# A nanobody against ThiS

The target, the thiamine biosynthesis protein ThiS from Pseudomonadota, posed a problem of grip. Its site consisted largely of small or nonpolar residues on short strands and loops, with few charged side chains to pair with. Structures and changes in binding alike were computed, and none was measured at the bench.

Target sequence: MSEFTLNNEPRPWRPDLSVATLLAEQGRAADAVATALNGAFLPRARRETTLIQPGDALTLIQPITGG

Starting nanobody: QVQLVESGGGSAQPGGSLRLSCAVSGSISNLLNIGWFRQAPGKQRELVARIFEANGRTNYADSVKGRFTISRDNGWNTVYLQSNSLKPEDSAVYYCNVEGVDLRRLELLTYWGQGTQVTVSS

Predicted starting complex, target first:
């Protein structure tokens, strides 16, 4: 299988795709979301070195904003 | 405040079973997972089993696959570890662990219980 999921939606997987690169492609500011990979928290500092694998589930978590 | 209280530890014979429970009280901001870790004397704490809130998937250490089962109630107020076919090497303090996300800081929230002893005699 050559896919991963982003917030439960299938996405094409490719080699050398980091979480940081994916966020940039999604137009997301890095400090505007928290991330979990396969249910485990992924700190911002590890996103650049964390390569997405086939079958991974990436979750983007938005902050609570004021009103 | 989040509090985790483990119960169900004790002594077992080899081949026996124990059911560990973790009672979770308080509010967890954006729950990611709940699981069980264990630590034997002189060893590092190791993952035993984890269940993920988002999809209900589970993850087990190789040493317990097929023998241990993690489950939870509908409200995530109690998480269980059914520990079957126990071996002396399963003897350890078992800890409940919760991870969530602080939605204001976008940072990991980690909570640990105080642990419950499991002893499997030879």
């Amino acid at each position: 299988m050559s896919e991963f999921t982003l917030n439960n939606e299938p996405r094409p997987w490719r080699p050398d795709l980091s979480v940081a690169t994916l966020l940039a492609e999604q137009g997301r500011a890095a400090d505007a979301v928290a991330t979990a990979l396969n249910g485990a928290f992924l700190p911002r500092a590890r996103r650049e070195t964390t390569l997405i694998q086939p079958g991974d589930a990436l979750t983007l978590i938005q902050p609570i904003t004021g009103g | 405040q989040v509090q985790l209280v483990e119960s169900g530890g004790g002594s077992a014979q080899p081949g026996g079973s124990l059911r560990l429970s973790c009672a979770v009280s308080g509010s967890i901001s954006n729950l990611l997972n709940i699981g069980w870790f264990r630590q034997a004397p002189g060893k590092q704490r190791e993952l035993v089993a984890r269940i993920f809130e988002a999809n209900g998937r589970t993850n087990y250490a190789d040493s317990v696959k097929g023998r241990f089962t993690i489950s939870r109630d509908n409200g995530w107020n109690t998480v269980y570890l059914q520990s079957n076919s126990l071996k002396p090497e399963d003897s350890a303090v078992y800890y409940c662990n919760v991870e969530g996300v602080d939605l204001r800081r976008l940072e990991l929230l980690t909570y640990w219980g105080q642990g419950t002893q499991v002893t499997v005699s030879s």

Numbering is sequential along each chain and follows no antibody scheme. Every mutation was in the binder, and each step was built on and compared with the incumbent, the best design so far.

## The surface around target Phe41 and Gly39

Step 1 made Leu32→Gln/Leu108→Met, and the binder was predicted to bind worse. Leu32 in CDR1 had rested against target Ala36 and Phe41, and Leu108 in CDR3 against the same ring. The variant could not be placed reliably. A polar amide may have suited that nonpolar patch poorly, but the two mutations were not separated.

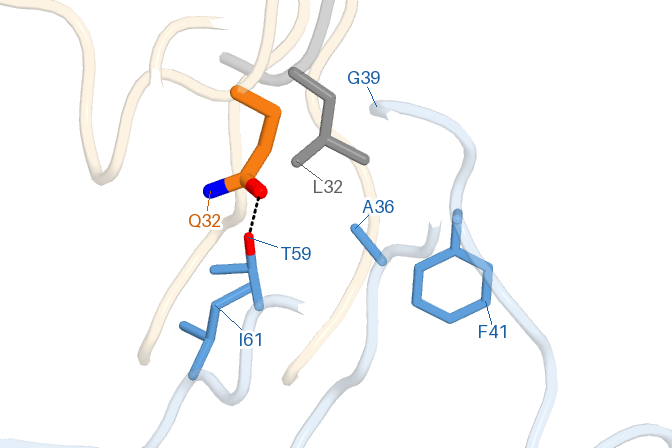
Leu32→Gln near target Ala36 and Phe41, with the old side chain gray, the new one orange and target residues blue. In every panel, a dashed line is a polar contact in that particular model; the text counts only contacts that most of the models share.

Step 2 tried Phe52→Met/Leu108→Ile, and the better predicted binder was the incumbent. Phe52 in CDR2 had covered target Asn38 and Gly39, while Leu108 met Phe41. Both replacements were hydrophobic, yet no dependable complex emerged, leaving the loss unexplained.

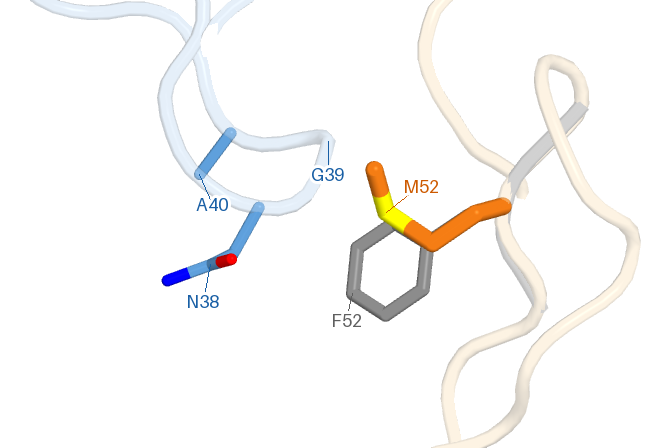
Phe52→Met near target Asn38 and Gly39, with the variant laid onto the earlier pose.

## CDR1 and the target strands

In step 3, the binder bearing Asn30→Tyr was predicted to engage the target far more tightly. Asn30 had only grazed target Ile61, whereas tyrosine settled against it, probably because a broad ring could cover a branched hydrocarbon that the short amide hardly reached. Binder Leu106 lost its contact with target Ala32, but the variant became the incumbent.

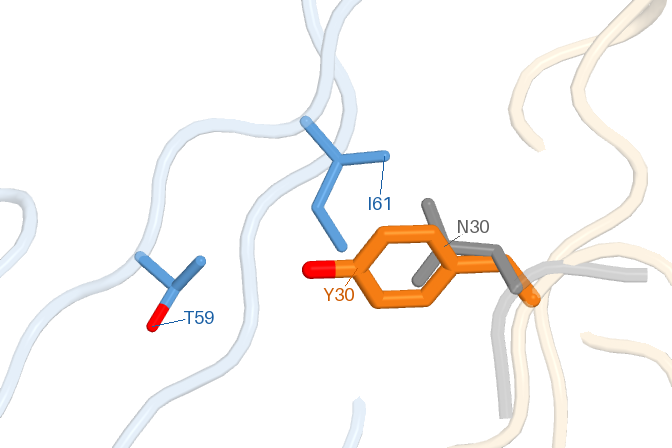
Asn30→Tyr beside target Thr59 and Ile61.

With Leu32→Tyr applied in step 4, predicted binding was greatly reduced. Leucine had lain against target Phe41, and the tyrosine variant had no trustworthy placement. The space there may have been too tight for a rigid ring with a polar tip.

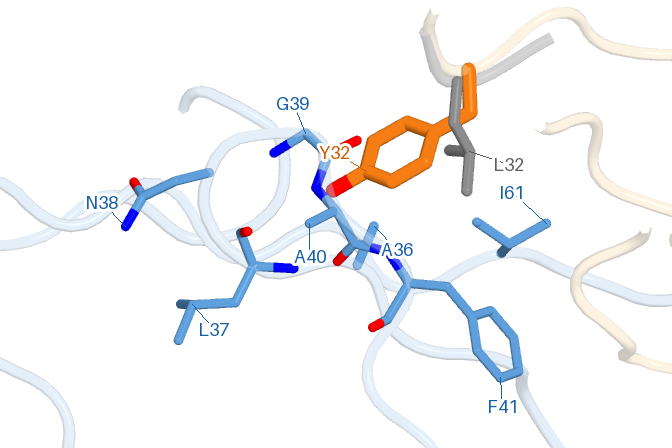
Leu32→Tyr near target Ala36, Gly39 and Phe41, with the variant laid onto the earlier pose.

Step 5, Tyr30→Ile, made the binder stick far less tightly in the prediction. The ring that had covered target Ile61 was gone, and the binding geometry became uncertain. Hydrophobicity alone seemed insufficient here, with tyrosine's reach or flat face likely mattering too.

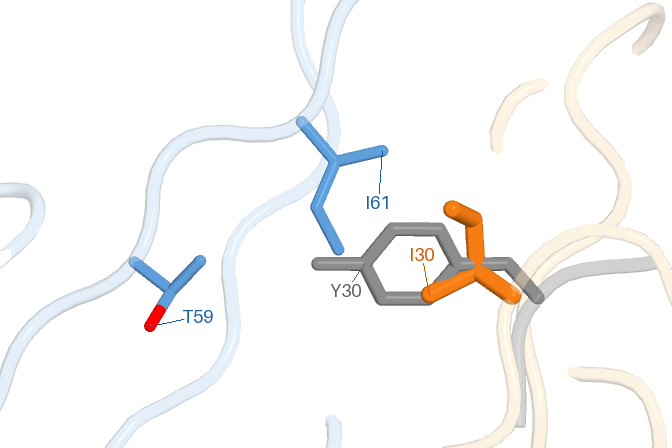
Tyr30→Ile beside target Thr59 and Ile61.

In step 6, Tyr30→Pro/Arg104→Ser made the binder inferior to the incumbent in computed binding. Proline only brushed target Ile61, and serine gave up Arg104's faint contacts with target Ile64, Gly66 and Gly67. Binder Leu106 regained target Ala32, but binder Leu103 lost both its packing and its backbone hydrogen bond with target Ile64. Either mutation could have loosened that hold.

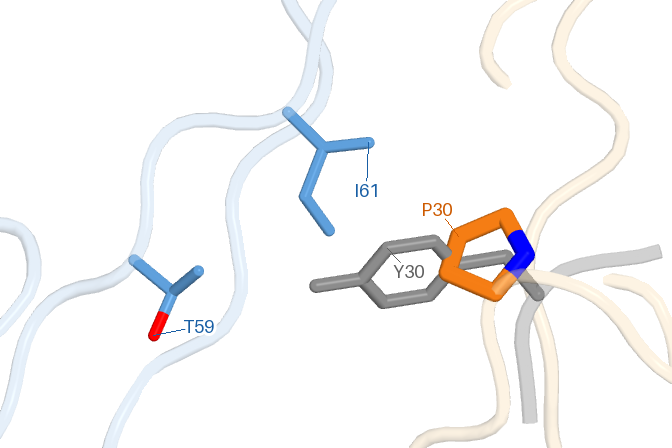
Tyr30→Pro beside target Thr59 and Ile61.

## The Val33–Pro63 patch and the Gly39 loop of the target

When step 7 made Phe52→Asp/Leu106→Ala, the binder was expected to bind far worse. Phe52 had lain over target Gly39, and Leu106 in CDR3 had spanned target Val33, Ala34 and Pro63. No credible arrangement was found. Burying a carboxylate and shrinking a hydrophobic anchor were both plausible costs.

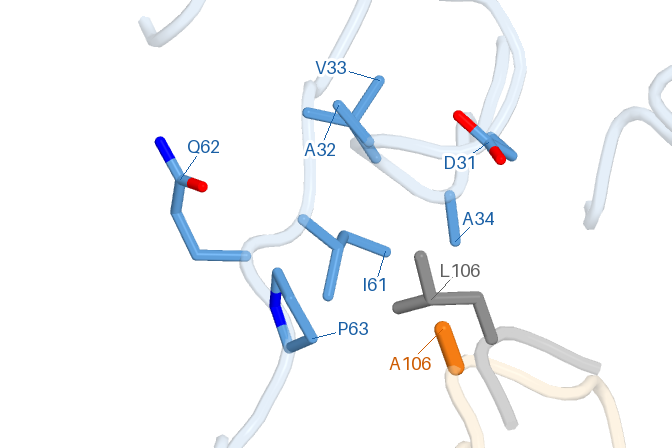
Leu106→Ala near target Val33, Ala34 and Pro63, with the variant laid onto the earlier pose.

Between the incumbent and step 8's Asn33→His/Leu106→His variant, the predictions strongly favored the incumbent. Binder Asn33 had hydrogen-bonded to the backbone of target Gly39, and Leu106 had filled the nonpolar patch. The variant's position was unresolved. A polar imidazole may have fitted badly at either place.

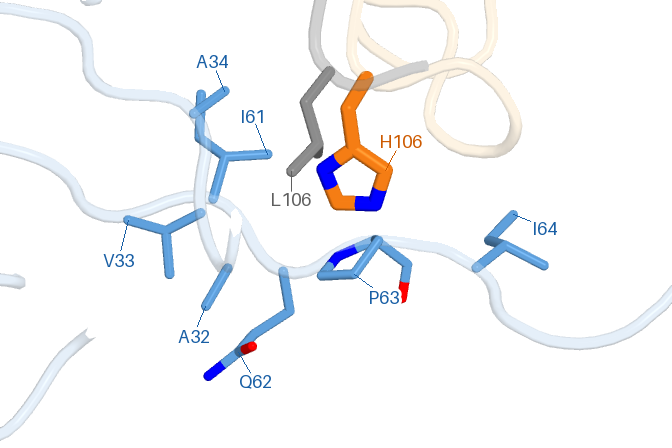
Leu106→His near target Val33, Ala34 and Pro63, with the variant laid onto the earlier pose.

The binder bearing Phe52→Ile/Leu108→Lys, in step 9, engaged the target more tightly in the model. Isoleucine kept the contact with target Gly39, and lysine still lay against Phe41, presumably through its methylene chain. Binder Leu32 regained target Ala36, and binder Glu99 gained a hydrogen bond to the Phe41 backbone. The pair may have let the loops seat better, though neither mutation could be credited alone. Both were carried forward.

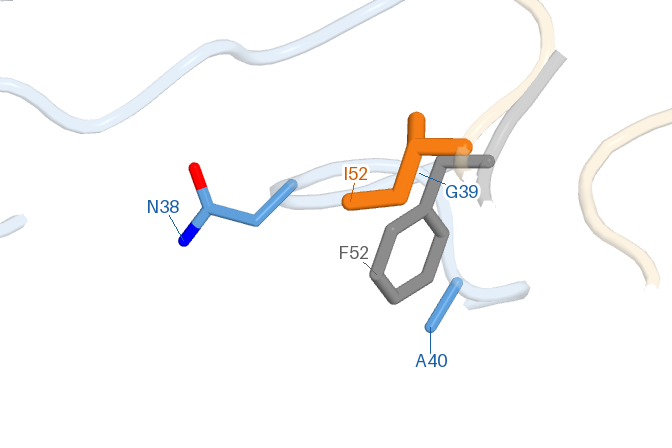
Phe52→Ile beside target Asn38, Gly39 and Ala40.

## Target Ile61 and Phe41

With Tyr30→His/Leu32→Arg applied in step 10, modelled binding fell sharply. Tyr30 had covered target Ile61, and Leu32 had met target Ala36 and Phe41. The variant found no convincing fit, perhaps because a smaller, more polar ring and a charged side chain were poor partners for those nonpolar surfaces.

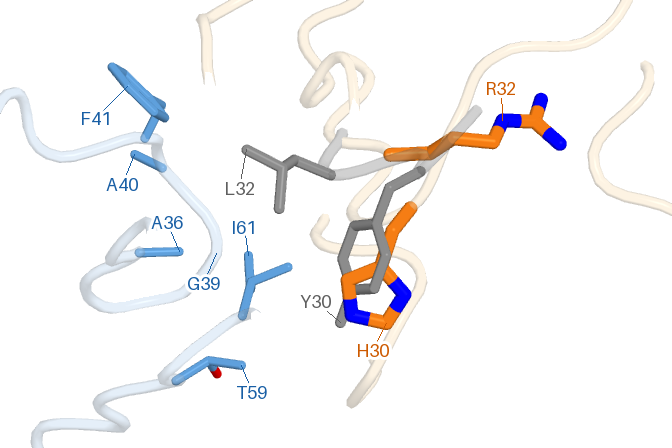
Tyr30→His/Leu32→Arg near target Ala36, Phe41 and Ile61.

Step 11, Glu99→Trp/Lys108→Tyr, was predicted to make the binder stick much less tightly. Both original CDR3 residues had touched target Phe41, with Glu99 also bonding to its backbone. The complex was too uncertain to interpret, but tryptophan could not accept that hydrogen bond, and the added rings may have crowded Phe41.

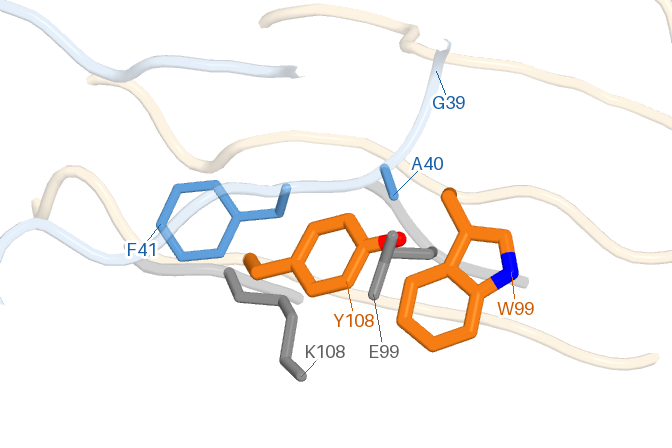
Glu99→Trp/Lys108→Tyr near target Ala40 and Phe41.

## The target surface beneath CDR3

In step 12, Leu106→Gln left the binder far inferior in predicted binding. Glutamine hydrogen-bonded to the backbone of target Asp31 and Val33 and still touched Ala34, but lost leucine's packing against Val33 and Pro63. Binder Ala54 gained a hydrogen bond to target Asn8, and binder Leu103 reached Ile61. However, the binder's Glu99 and Leu103 lost their bonds to target Phe41 and Ile64, and its Leu32 left Ala36. The new polar contacts apparently did not repay the disturbed fit.

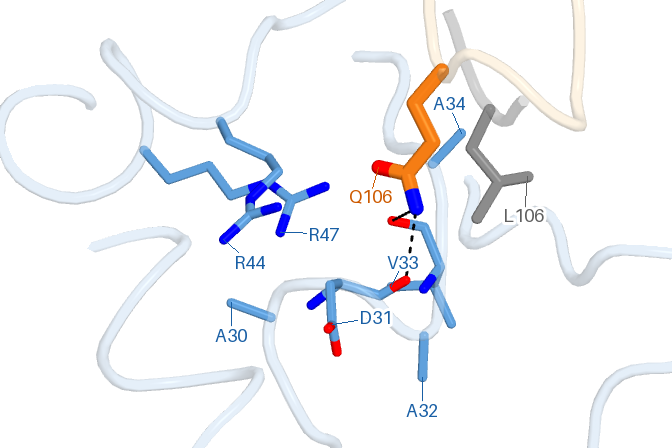
Leu106→Gln beside target Asp31, Val33 and Ala34.

With Val101→Gly in step 13, the binder was expected to bind far worse. Valine had pressed against target Phe41, and without it the binder had no well-defined placement. Glycine removed that nonpolar contact and may also have made CDR3 floppier.

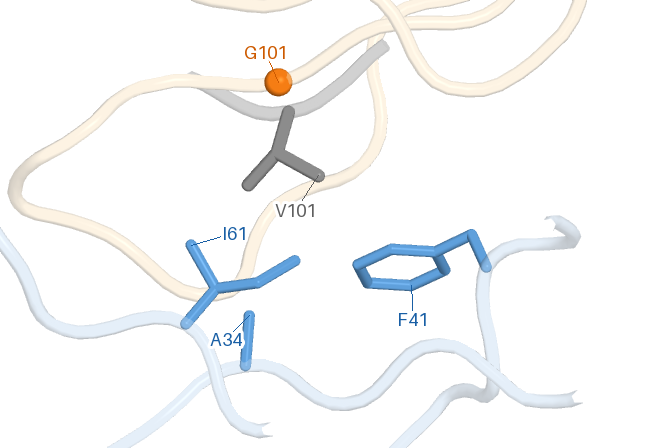
Val101→Gly near target Phe41 and Ile61, with the variant laid onto the earlier pose.

Step 14 tried Leu106→Phe, and the incumbent was by far the better predicted binder. The ring kept leucine's contacts with target Val33, Ala34 and Pro63 and added Ala32. Binder Ala54 bonded to target Asn8, and binder Leu103 touched Pro63. Yet, as with glutamine, the hydrogen bonds from binder Glu99 to Phe41 and binder Leu103 to Ile64 disappeared. The extra bulk probably shifted CDR3 out of register.

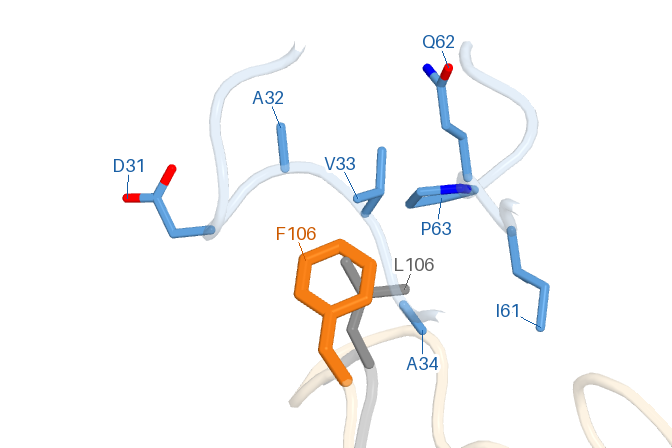
Leu106→Phe beside target Ala32, Val33, Ala34 and Pro63.

In step 15, the binder bearing Asn33→Ala/Leu103→Arg was computed to engage the target more tightly. Alanine surrendered the hydrogen bond to target Gly39 and only skimmed it. Arginine preserved leucine's packing and backbone bond with target Ile64, while adding contact with Ile61 and a hydrogen bond to the Gln62 backbone. Binder Tyr30 also reached target Thr59, and binder Arg50 and Ile52 engaged target Asn38 by a backbone hydrogen bond and by packing, respectively. Arginine's long stem and polar tip plausibly suited this mixed surface, although its effect was not isolated. The pair was carried forward.

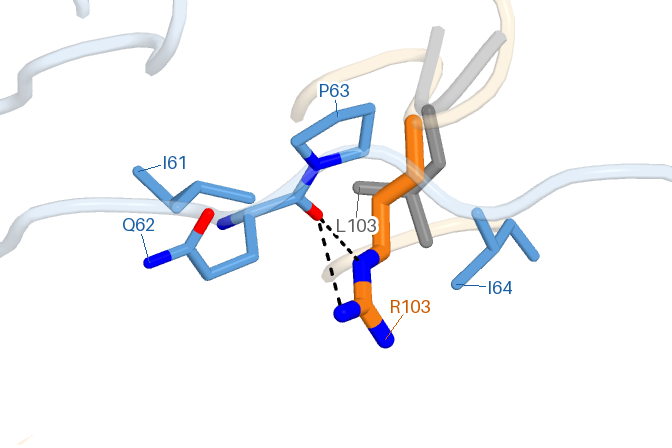
Leu103→Arg beside target Ile61, Gln62 and Ile64.

With Leu32→Gly/Arg104→Lys applied in step 16, predicted binding was greatly reduced. Glycine abandoned target Ala36 and Phe41 and merely grazed Gly39, while lysine kept only a faint touch on target Ile64. Binder Tyr30 gained a hydrogen bond to target Thr59 and binder Glu99 met Ala40, but the binder's Val101, Ile52 and Ala54 lost their holds on target Phe41, Gly39 and Asn8, respectively. Removing leucine seemed the likelier cause, since Arg104 had been peripheral.

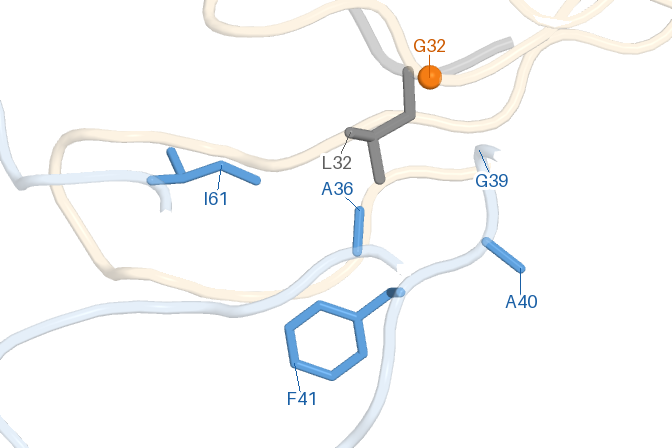
Leu32→Gly near target Ala36, Gly39 and Phe41.

## The whole interface

The best design came from step 15 and carried Asn30→Tyr/Asn33→Ala/Phe52→Ile/Leu103→Arg/Leu108→Lys. It was predicted to bind far better than the starting nanobody, with a confidently modelled interface.

Final nanobody: QVQLVESGGGSAQPGGSLRLSCAVSGSISYLLAIGWFRQAPGKQRELVARIIEANGRTNYADSVKGRFTISRDNGWNTVYLQSNSLKPEDSAVYYCNVEGVDRRRLEKLTYWGQGTQVTVSS

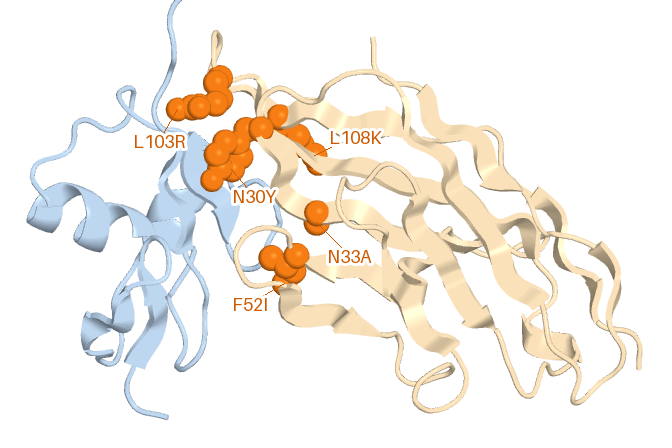
The final complex, with the target pale blue, the binder pale orange and side chains that differ from the start as orange spheres.

## What the predictions favored

The predictions favored closely sized nonpolar contacts on three target patches. Thr59 and Ile61 were best covered by tyrosine at binder position 30. Phe41 was best served by binder Val101 and Leu32, the latter also meeting Ala36. Val33, Ala34 and Pro63 preferred leucine at binder position 106, where neither a larger ring nor a hydrogen-bonding amide could replace it.

Around these anchors, the favored polar contacts went mainly to the target's backbone: binder Glu99 to Phe41, Arg50 to Asn38, and Arg103 to Gln62 and Ile64. Binder Ile52 with Lys108, and Ala33 with Arg103, were supported only as pairs. The changes to avoid were extra bulk at binder positions 32 and 106, loss of Tyr30 or Val101, and new contacts that came at the expense of the CDR3 hydrogen bonds to target Phe41 and Ile64.